# Minibinder variants against an HTH cro/C1-type domain-containing protein from Enterobacterales

Target sequence: MNKKNMKSHPLSLRLKKLIEIKGISKSDMARICNVTPQSVNSWFARGSIGKDSAIKLSDALHVSVAWILGEGKIEELPIAESREVKSFLTKSETKLLSIFNKLPSSDKEKLIEDLEQKQKYYETLYEELSNLRSRS

Starting binder: PTEQELLEQMSEVLYELIAVAKKDGKDVDRALELFLKFEAGELTDDEMDEYEKLINELLEIGPNQSDEERALVIKYYELYAEWDKVDNQ

Predicted starting complex, target first:
Amino acid sequence: MNKKNMKSHPLSLRLKKLIEIKGISKSDMARICNVTPQSVNSWFARGSIGKDSAIKLSDALHVSVAWILGEGKIEELPIAESREVKSFLTKSETKLLSIFNKLPSSDKEKLIEDLEQKQKYYETLYEELSNLRSRS
Amino acid sequence: PTEQELLEQMSEVLYELIAVAKKDGKDVDRALELFLKFEAGELTDDEMDEYEKLINELLEIGPNQSDEERALVIKYYELYAEWDKVDNQ
């Protein structure tokens, strides 16, 4: 019987790249997509994925659906800039992600830290205002 | 056990779960049809989405499961946990 270790479907190559770059496993994919392990295995073996699963991977991993389905260069893992199916992000959120993803890693980390501090400030303020209102 | 062996055992448990659910009076004819198509590699993209929904409904722990169904679901998730260990090593 011939070996199948050199078989490469366009989708399976993309999914292997996701495992490598995003540091996830097939079991992570099953949990993200809420599908059986057998279905995830079939994506790698048969090179096909359901539309709902492609969308769920796109949302969770911040990778465009188009890239997952084989569009563009595999070595350039794009930011989820494609909006073929979904428009739940506002225009400002889309712009924010586009800018963020072009920053060097150290600048990304610093920006996240700065945003986390701003978020904590507003959460504290909201709690203080809520406490004052509940006493009234 | 190998990843492939675990996946095969999980499929056998799913087939048995469908049979028991049918015996218990549940409407599972569509789930069976899609399961057989999945095993044969014949599902369309839309059928894959429907299949996953129907199988997830069968696997959901709840009050409408018989003891026999629940035992099979537990067995399925025990195999799932073993598969997860193999996949993460």

All structures and outcomes here are computational predictions, and none was checked by experiment.

## 1. L14A, D49L, E52I

This variant ranked far below the starting design, which remained the incumbent. Binder Asp49 had hydrogen-bonded to the backbone of target Lys51 and Asp52, and binder Glu52 to target Ser39, while binder Leu14 only grazed the target. Aliphatic side chains cannot make those bonds, which may explain why no reliable complex emerged.

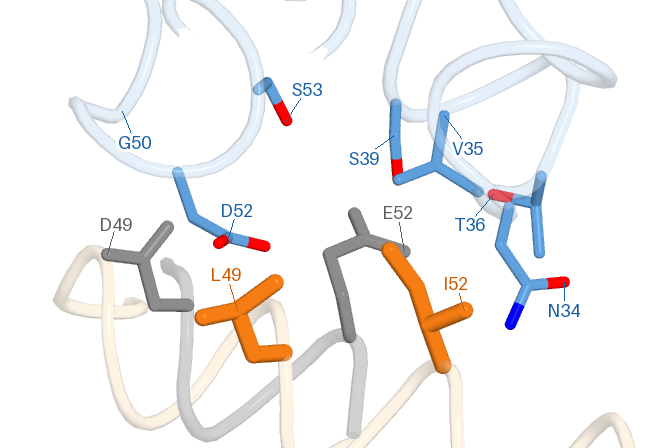
E52I and D49L near target Ser39, Gly50 and Asp52, with old side chains gray, new ones orange and target residues blue. Each close-up shows one of several predicted models, with close polar atoms joined by dashes; a bond that most other predictions lack is treated as absent in the text.

## 2. L7Y, S11N, D87E

The ranking hardly moved, and the incumbent stayed. In binder helix 1, Tyr7 covered target Pro37, Gln38 and Asn41 as leucine had, and Asn11 added a hydrogen bond to target Gln38. Binder Glu87 lay against target Lys26 and Ser27 without aspartate's hydrogen bonds, so gains and losses may have cancelled.

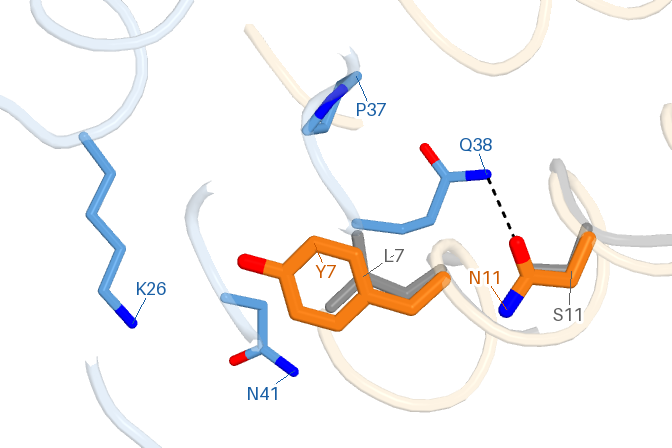
L7Y and S11N beside target Pro37, Gln38 and Asn41.

## 3. E39D, E52L, D87E

A large predicted loss followed, with no dependable binding arrangement. D87E had been tolerated in variant 2, and binder Glu39 only brushed target Arg46. Suspicion therefore fell on E52L, which removed the polar group bonded to target Ser39.

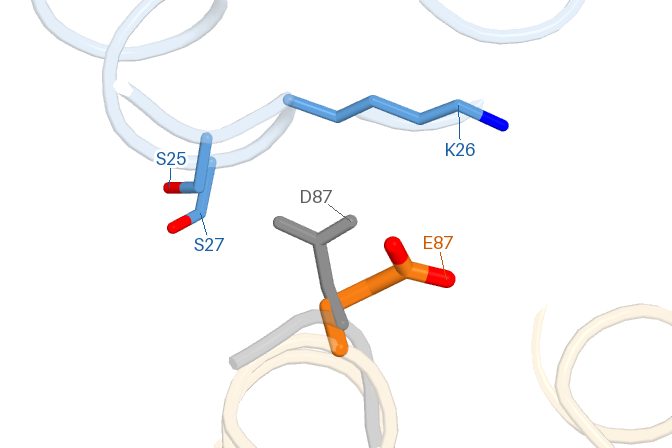
D87E, overlaid on the earlier pose, near target Ser25, Lys26 and Ser27.

## 4. E3W, F38T

The modelled interface deteriorated severely, and the binder could not be placed with confidence. Binder Glu3 had formed a salt bridge with target Lys26, and Phe38, in binder helix 2, had covered target Gln38, Ser39 and Ser42. Losing either the charge or the broad ring could have been responsible.

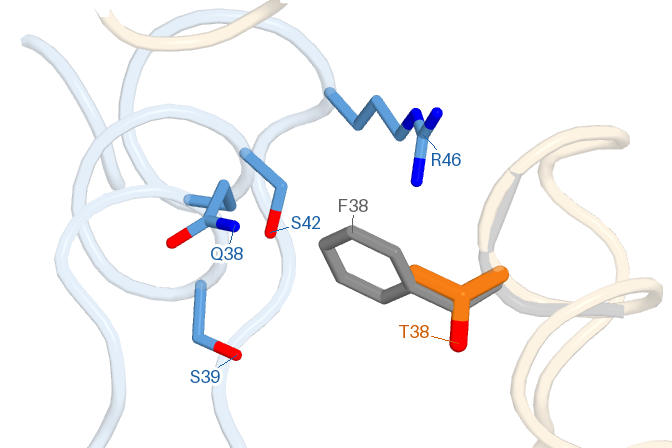
F38T, overlaid on the earlier pose, near target Gln38, Ser39, Ser42 and Arg46.

## 5. L7A, D49N

This pair was predicted to bind much worse and gave no trustworthy pose. Alanine is probably too short to replace binder Leu7 against target Pro37, Gln38 and Asn41. Asparagine keeps the shape of binder Asp49 but, lacking its charge, is a weaker partner for backbone NH groups.

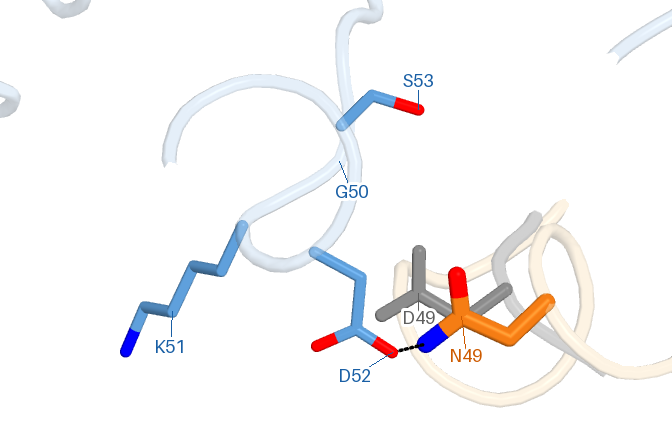
D49N near target Gly50, Lys51, Asp52 and Ser53.

## 6. L14F, F38Y, N88K

The variant ranked far lower, and its placement was uncertain. The larger rings at binder positions 14 and 38 may have crowded the area around target Gln38. N88K also replaced the amide that had bonded to target Ser25 and Ser27, so no single cause could be assigned.

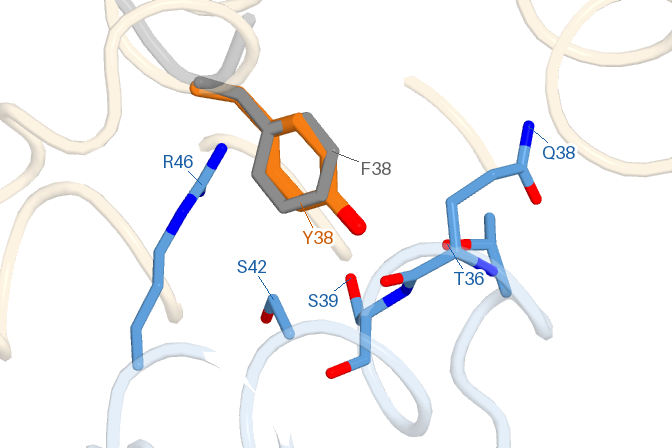
F38Y, overlaid on the earlier pose, near target Gln38, Ser39 and Ser42.

## 7. D46E, D84A

Predicted binding was essentially unchanged, and neither mutation was kept. Binder Glu46 preserved the salt bridge to target Lys51. Binder Ala84 gave up a hydrogen bond to target Ser27 and a salt bridge to target Arg31, suggesting that both were dispensable.

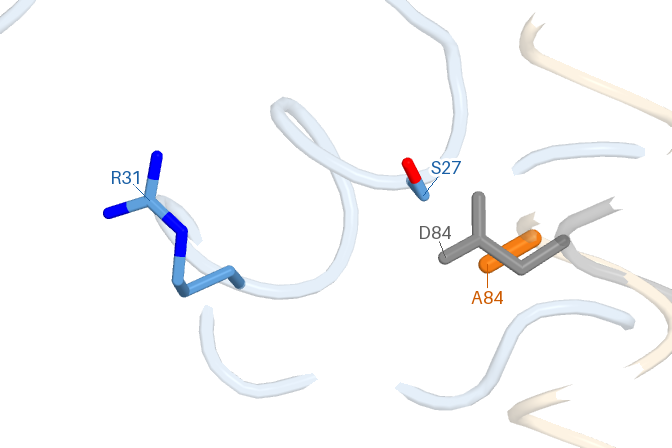
D84A beside target Ser27 and Arg31.

## 8. E3G, E39Q, Y76D

These mutations brought a predicted loss. None of the new residues held a lasting contact with the target. Binder Gly3 dropped the salt bridge to target Lys26, and binder Asp76 was apparently too short to reproduce tyrosine's hydrogen bond to target Gln38.

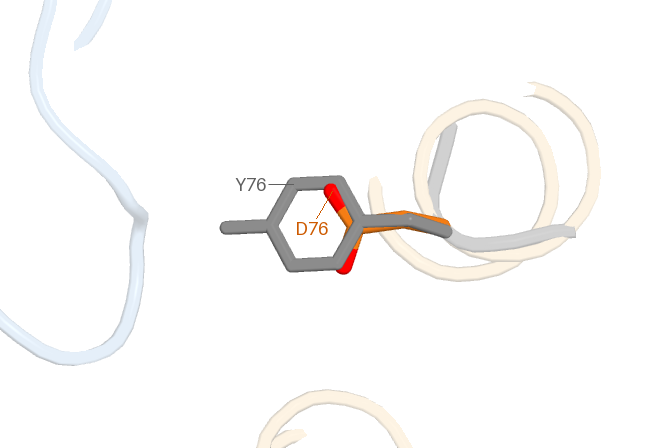
Y76D, with the old binder overlaid on the new pose and no target residue close enough to draw.

## 9. D45H, D49R, Y80I

The variant ranked below the incumbent. Binder Arg49 turned a like-charge approach to target Asp52 into a salt bridge, but surrendered the backbone hydrogen bonds, and salt bridges to target Lys51 and Arg31 disappeared elsewhere. Binder His45 rested on target Gly50, and binder Ile80 still met target Pro37. The new charge pair seemingly did not repay the losses.

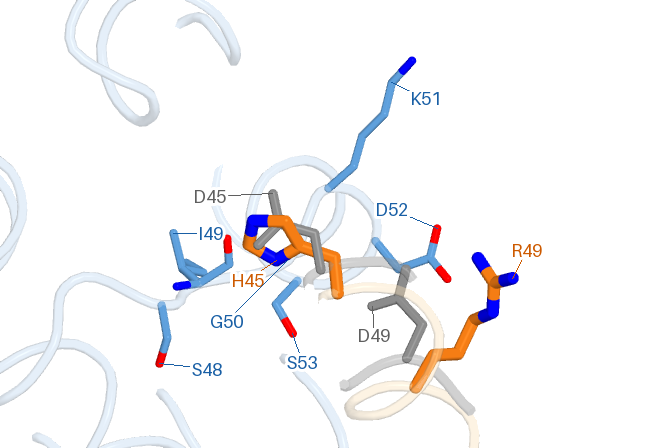
D49R and D45H along target Ser48 to Ser53.

## 10. E60N, Y80W, D84A

The modelled interface improved, and this variant became the incumbent. In binder helix 4, Trp80 spread over target Thr36 as well as Pro37, and nearby Tyr76 settled against target Thr36 and Gln38. Binder Asn60 made no steady contact and D84A had been tolerated in variant 7, so the larger ring was the likeliest contributor, though it was not tested alone.

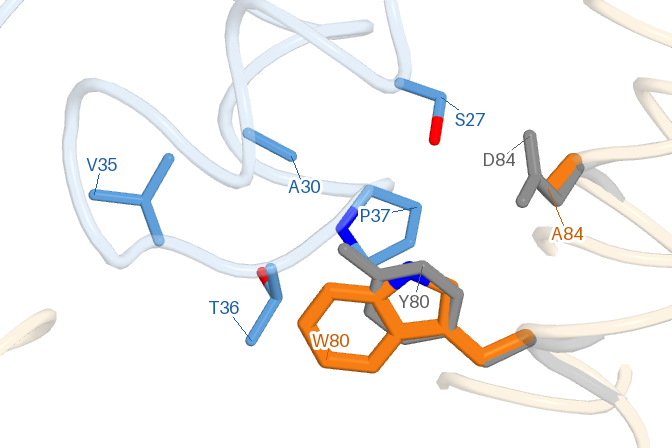
Y80W and D84A near target Ser27, Thr36 and Pro37, with the old binder overlaid on the new pose.

## 11. W80Y, W83Y, D87S

The result was a steep predicted loss against the new incumbent. Binder Tyr80 no longer reached target Thr36, binder Tyr83 lost target Lys26, and binder Ser87 lacked aspartate's bonds to the backbone of target Lys26 and Ser27. The binder shifted and its Asp49 lost its backbone bonds too, suggesting that these helix 4 residues together set its position.

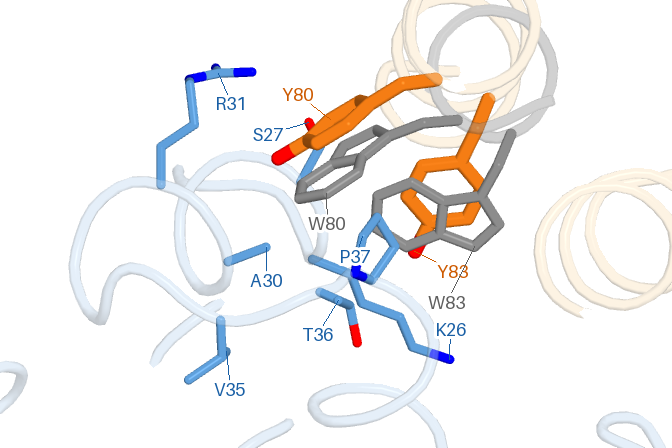
W80Y and W83Y near target Lys26, Ser27, Thr36 and Pro37.

## 12. A40E, D49A, W83Y

This combination was predicted to bind worse. Binder Ala49 lost hold of the target and binder Tyr83 again missed target Lys26, while binder position 40 made no steady contact before or after. The pose moved and the salt bridge to target Lys51 broke, plausibly because two separate anchors had weakened.

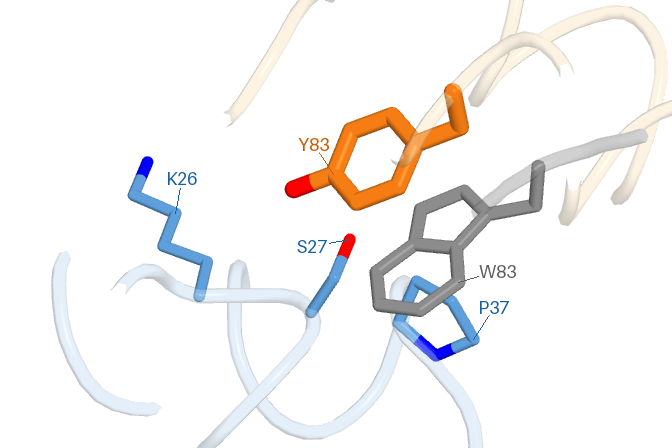
W83Y beside target Lys26, Ser27 and Pro37.

## 13. Y77R, W83R

The ranking fell sharply, with no credible complex. Binder Tyr77 had made no lasting target contact, whereas binder Trp83 had spanned target Lys26, Ser27 and Pro37. Arginine there probably both removed a flat packing surface and put positive charge beside the lysine.

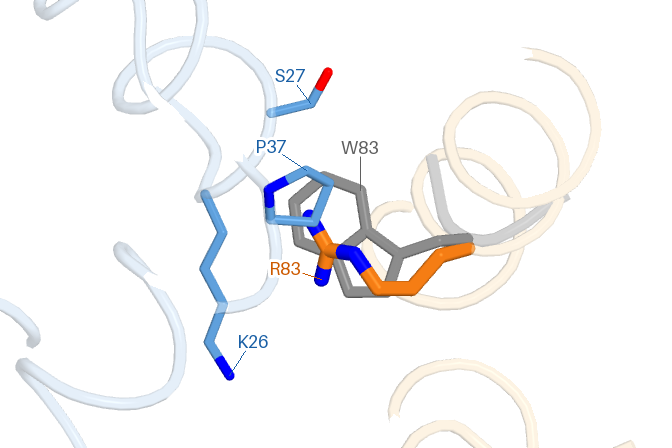
W83R, overlaid on the earlier pose, near target Lys26, Ser27 and Pro37.

## 14. M10Q, K75L, D87E

The variant ranked level with the incumbent and was not adopted. Binder Gln10 traded methionine's contact with target Pro37 for a hydrogen bond to target Gln38, and binder Leu75 stayed off the interface. Binder Glu87 this time kept the backbone bonds and added one to target Ser25. The extra hydrogen bonds brought no evident net benefit.

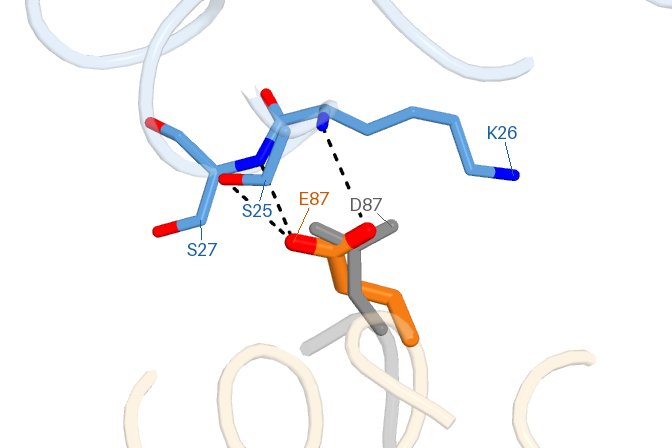
D87E beside target Ser25, Lys26 and Ser27.

## 15. I61L, Y77K

A predicted gain made this the next incumbent. Neither binder position, 61 in a loop or 77 in helix 4, touched the target consistently before or after. The contacts did not explain the gain, and an effect on the binder's own fold was only a possibility.

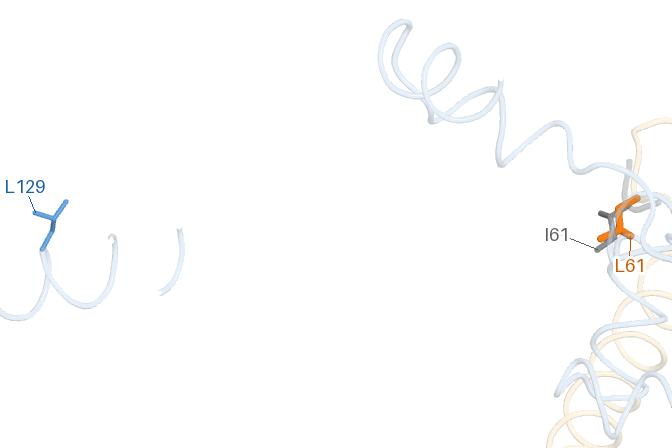
I61L with target Leu129.

## 16. L43E, D45H, I55E

The modelled interface deteriorated. Yet binder Glu43 gained a salt bridge to target Arg46, binder His45 a bond to the backbone of target Ile49, and binder Glu55 bonds to target Thr36 and Ser39. These contacts did not account for the loss, although replacing two hydrophobic residues with charged ones may have disturbed the binder's own packing.

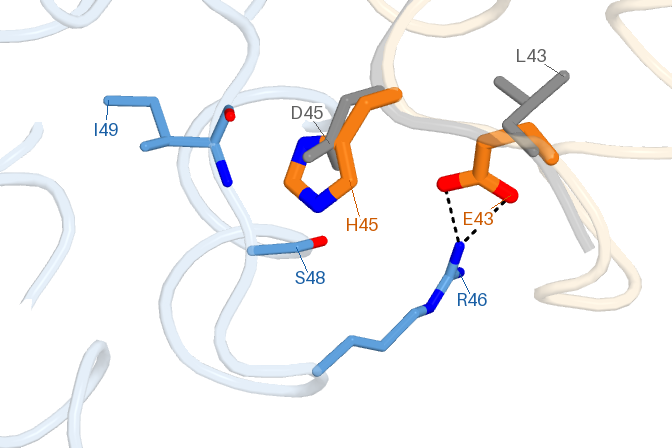
D45H and L43E near target Arg46, Ser48 and Ile49.

## 17. G41Q, D45Y, D87Y

The variant ranked far lower. Binder Gln41 came to rest against target Arg46 and binder Tyr45 against target Ile49, but binder Tyr87 lost all steady contact with target Lys26 and Ser27. That vacancy was a plausible cause, as were bulk at position 45 and the loss of a flexible loop glycine.

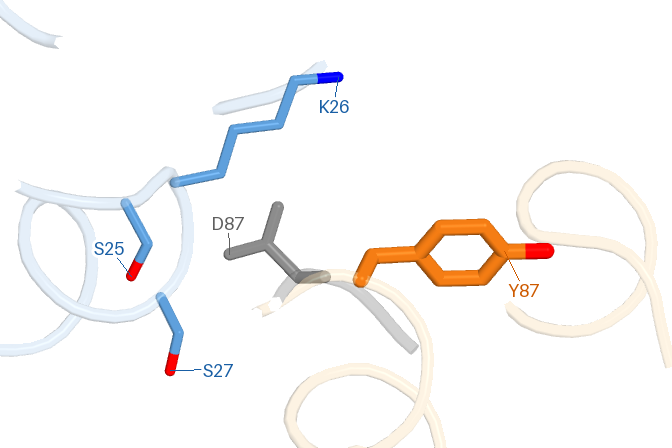
D87Y near target Ser25, Lys26 and Ser27.

## 18. D45S, D87Q, N88Q

This variant was predicted to bind better and replaced the incumbent. Binder Ser45 hydrogen-bonded to the backbone of target Ile49, which aspartate had only skimmed. Binder Gln87 lost the backbone bonds but stayed against target Lys26 and Ser27, binder Gln88 let go of target Ser25, and binder Trp83 extended onto target Ala30. His45 had also bonded to that backbone in a lower-ranked variant, so the bond alone could not be credited.

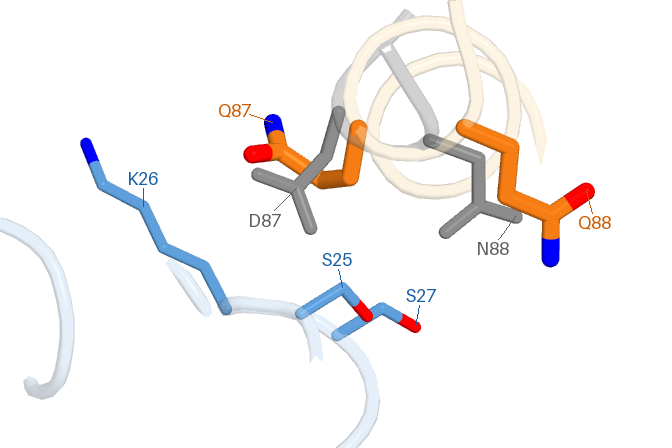
D87Q and N88Q near target Ser25, Lys26 and Ser27, with the old binder overlaid on the new pose.

## What the predictions favor

Variant 18 was the best overall, ranking far above the start with a confidently modelled interface. It carried E60N, Y80W and D84A, then I61L and Y77K, and finally D45S, D87Q and N88Q.

Final binder: PTEQELLEQMSEVLYELIAVAKKDGKDVDRALELFLKFEAGELTSDEMDEYEKLINELLNLGPNQSDEERALVIKYKELWAEWAKVQQQ

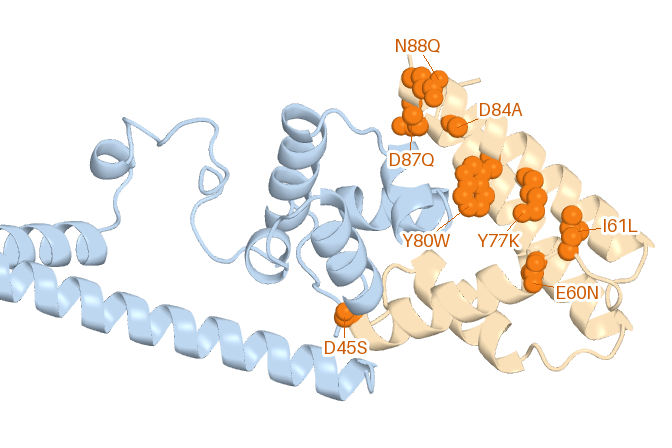
The final complex, with the target pale blue, the binder pale orange and side chains changed from the start as orange spheres.

Because mutations always came in groups, each preference is an inference. The predictions favor broad side chains around target Thr36, Pro37 and Gln38: binder Trp80, Tyr76, Phe38 and leucine or tyrosine at 7, with Trp83 reaching across to target Lys26, Ser27 and Ala30. Binder position 87 suits glutamine, glutamate or aspartate, which all stayed against target Lys26, better than serine or tyrosine.

They also favor keeping the binder's acidic anchors: Asp49 at the backbone of target Lys51 and Asp52, Glu52 near target Ser39 and Ser53, Glu3 at target Lys26, and aspartate or glutamate at 46 for target Lys51. Small, polar serine fits at binder position 45, while the original hydrogen bonds from positions 84 and 88 appear expendable.

The changes to avoid are replacing binder Asp49 or Trp83, making position 52 hydrophobic, and putting a ring at 45, since every variant that did so ranked lower. Extra salt bridges and hydrogen bonds were no guarantee of a predicted gain.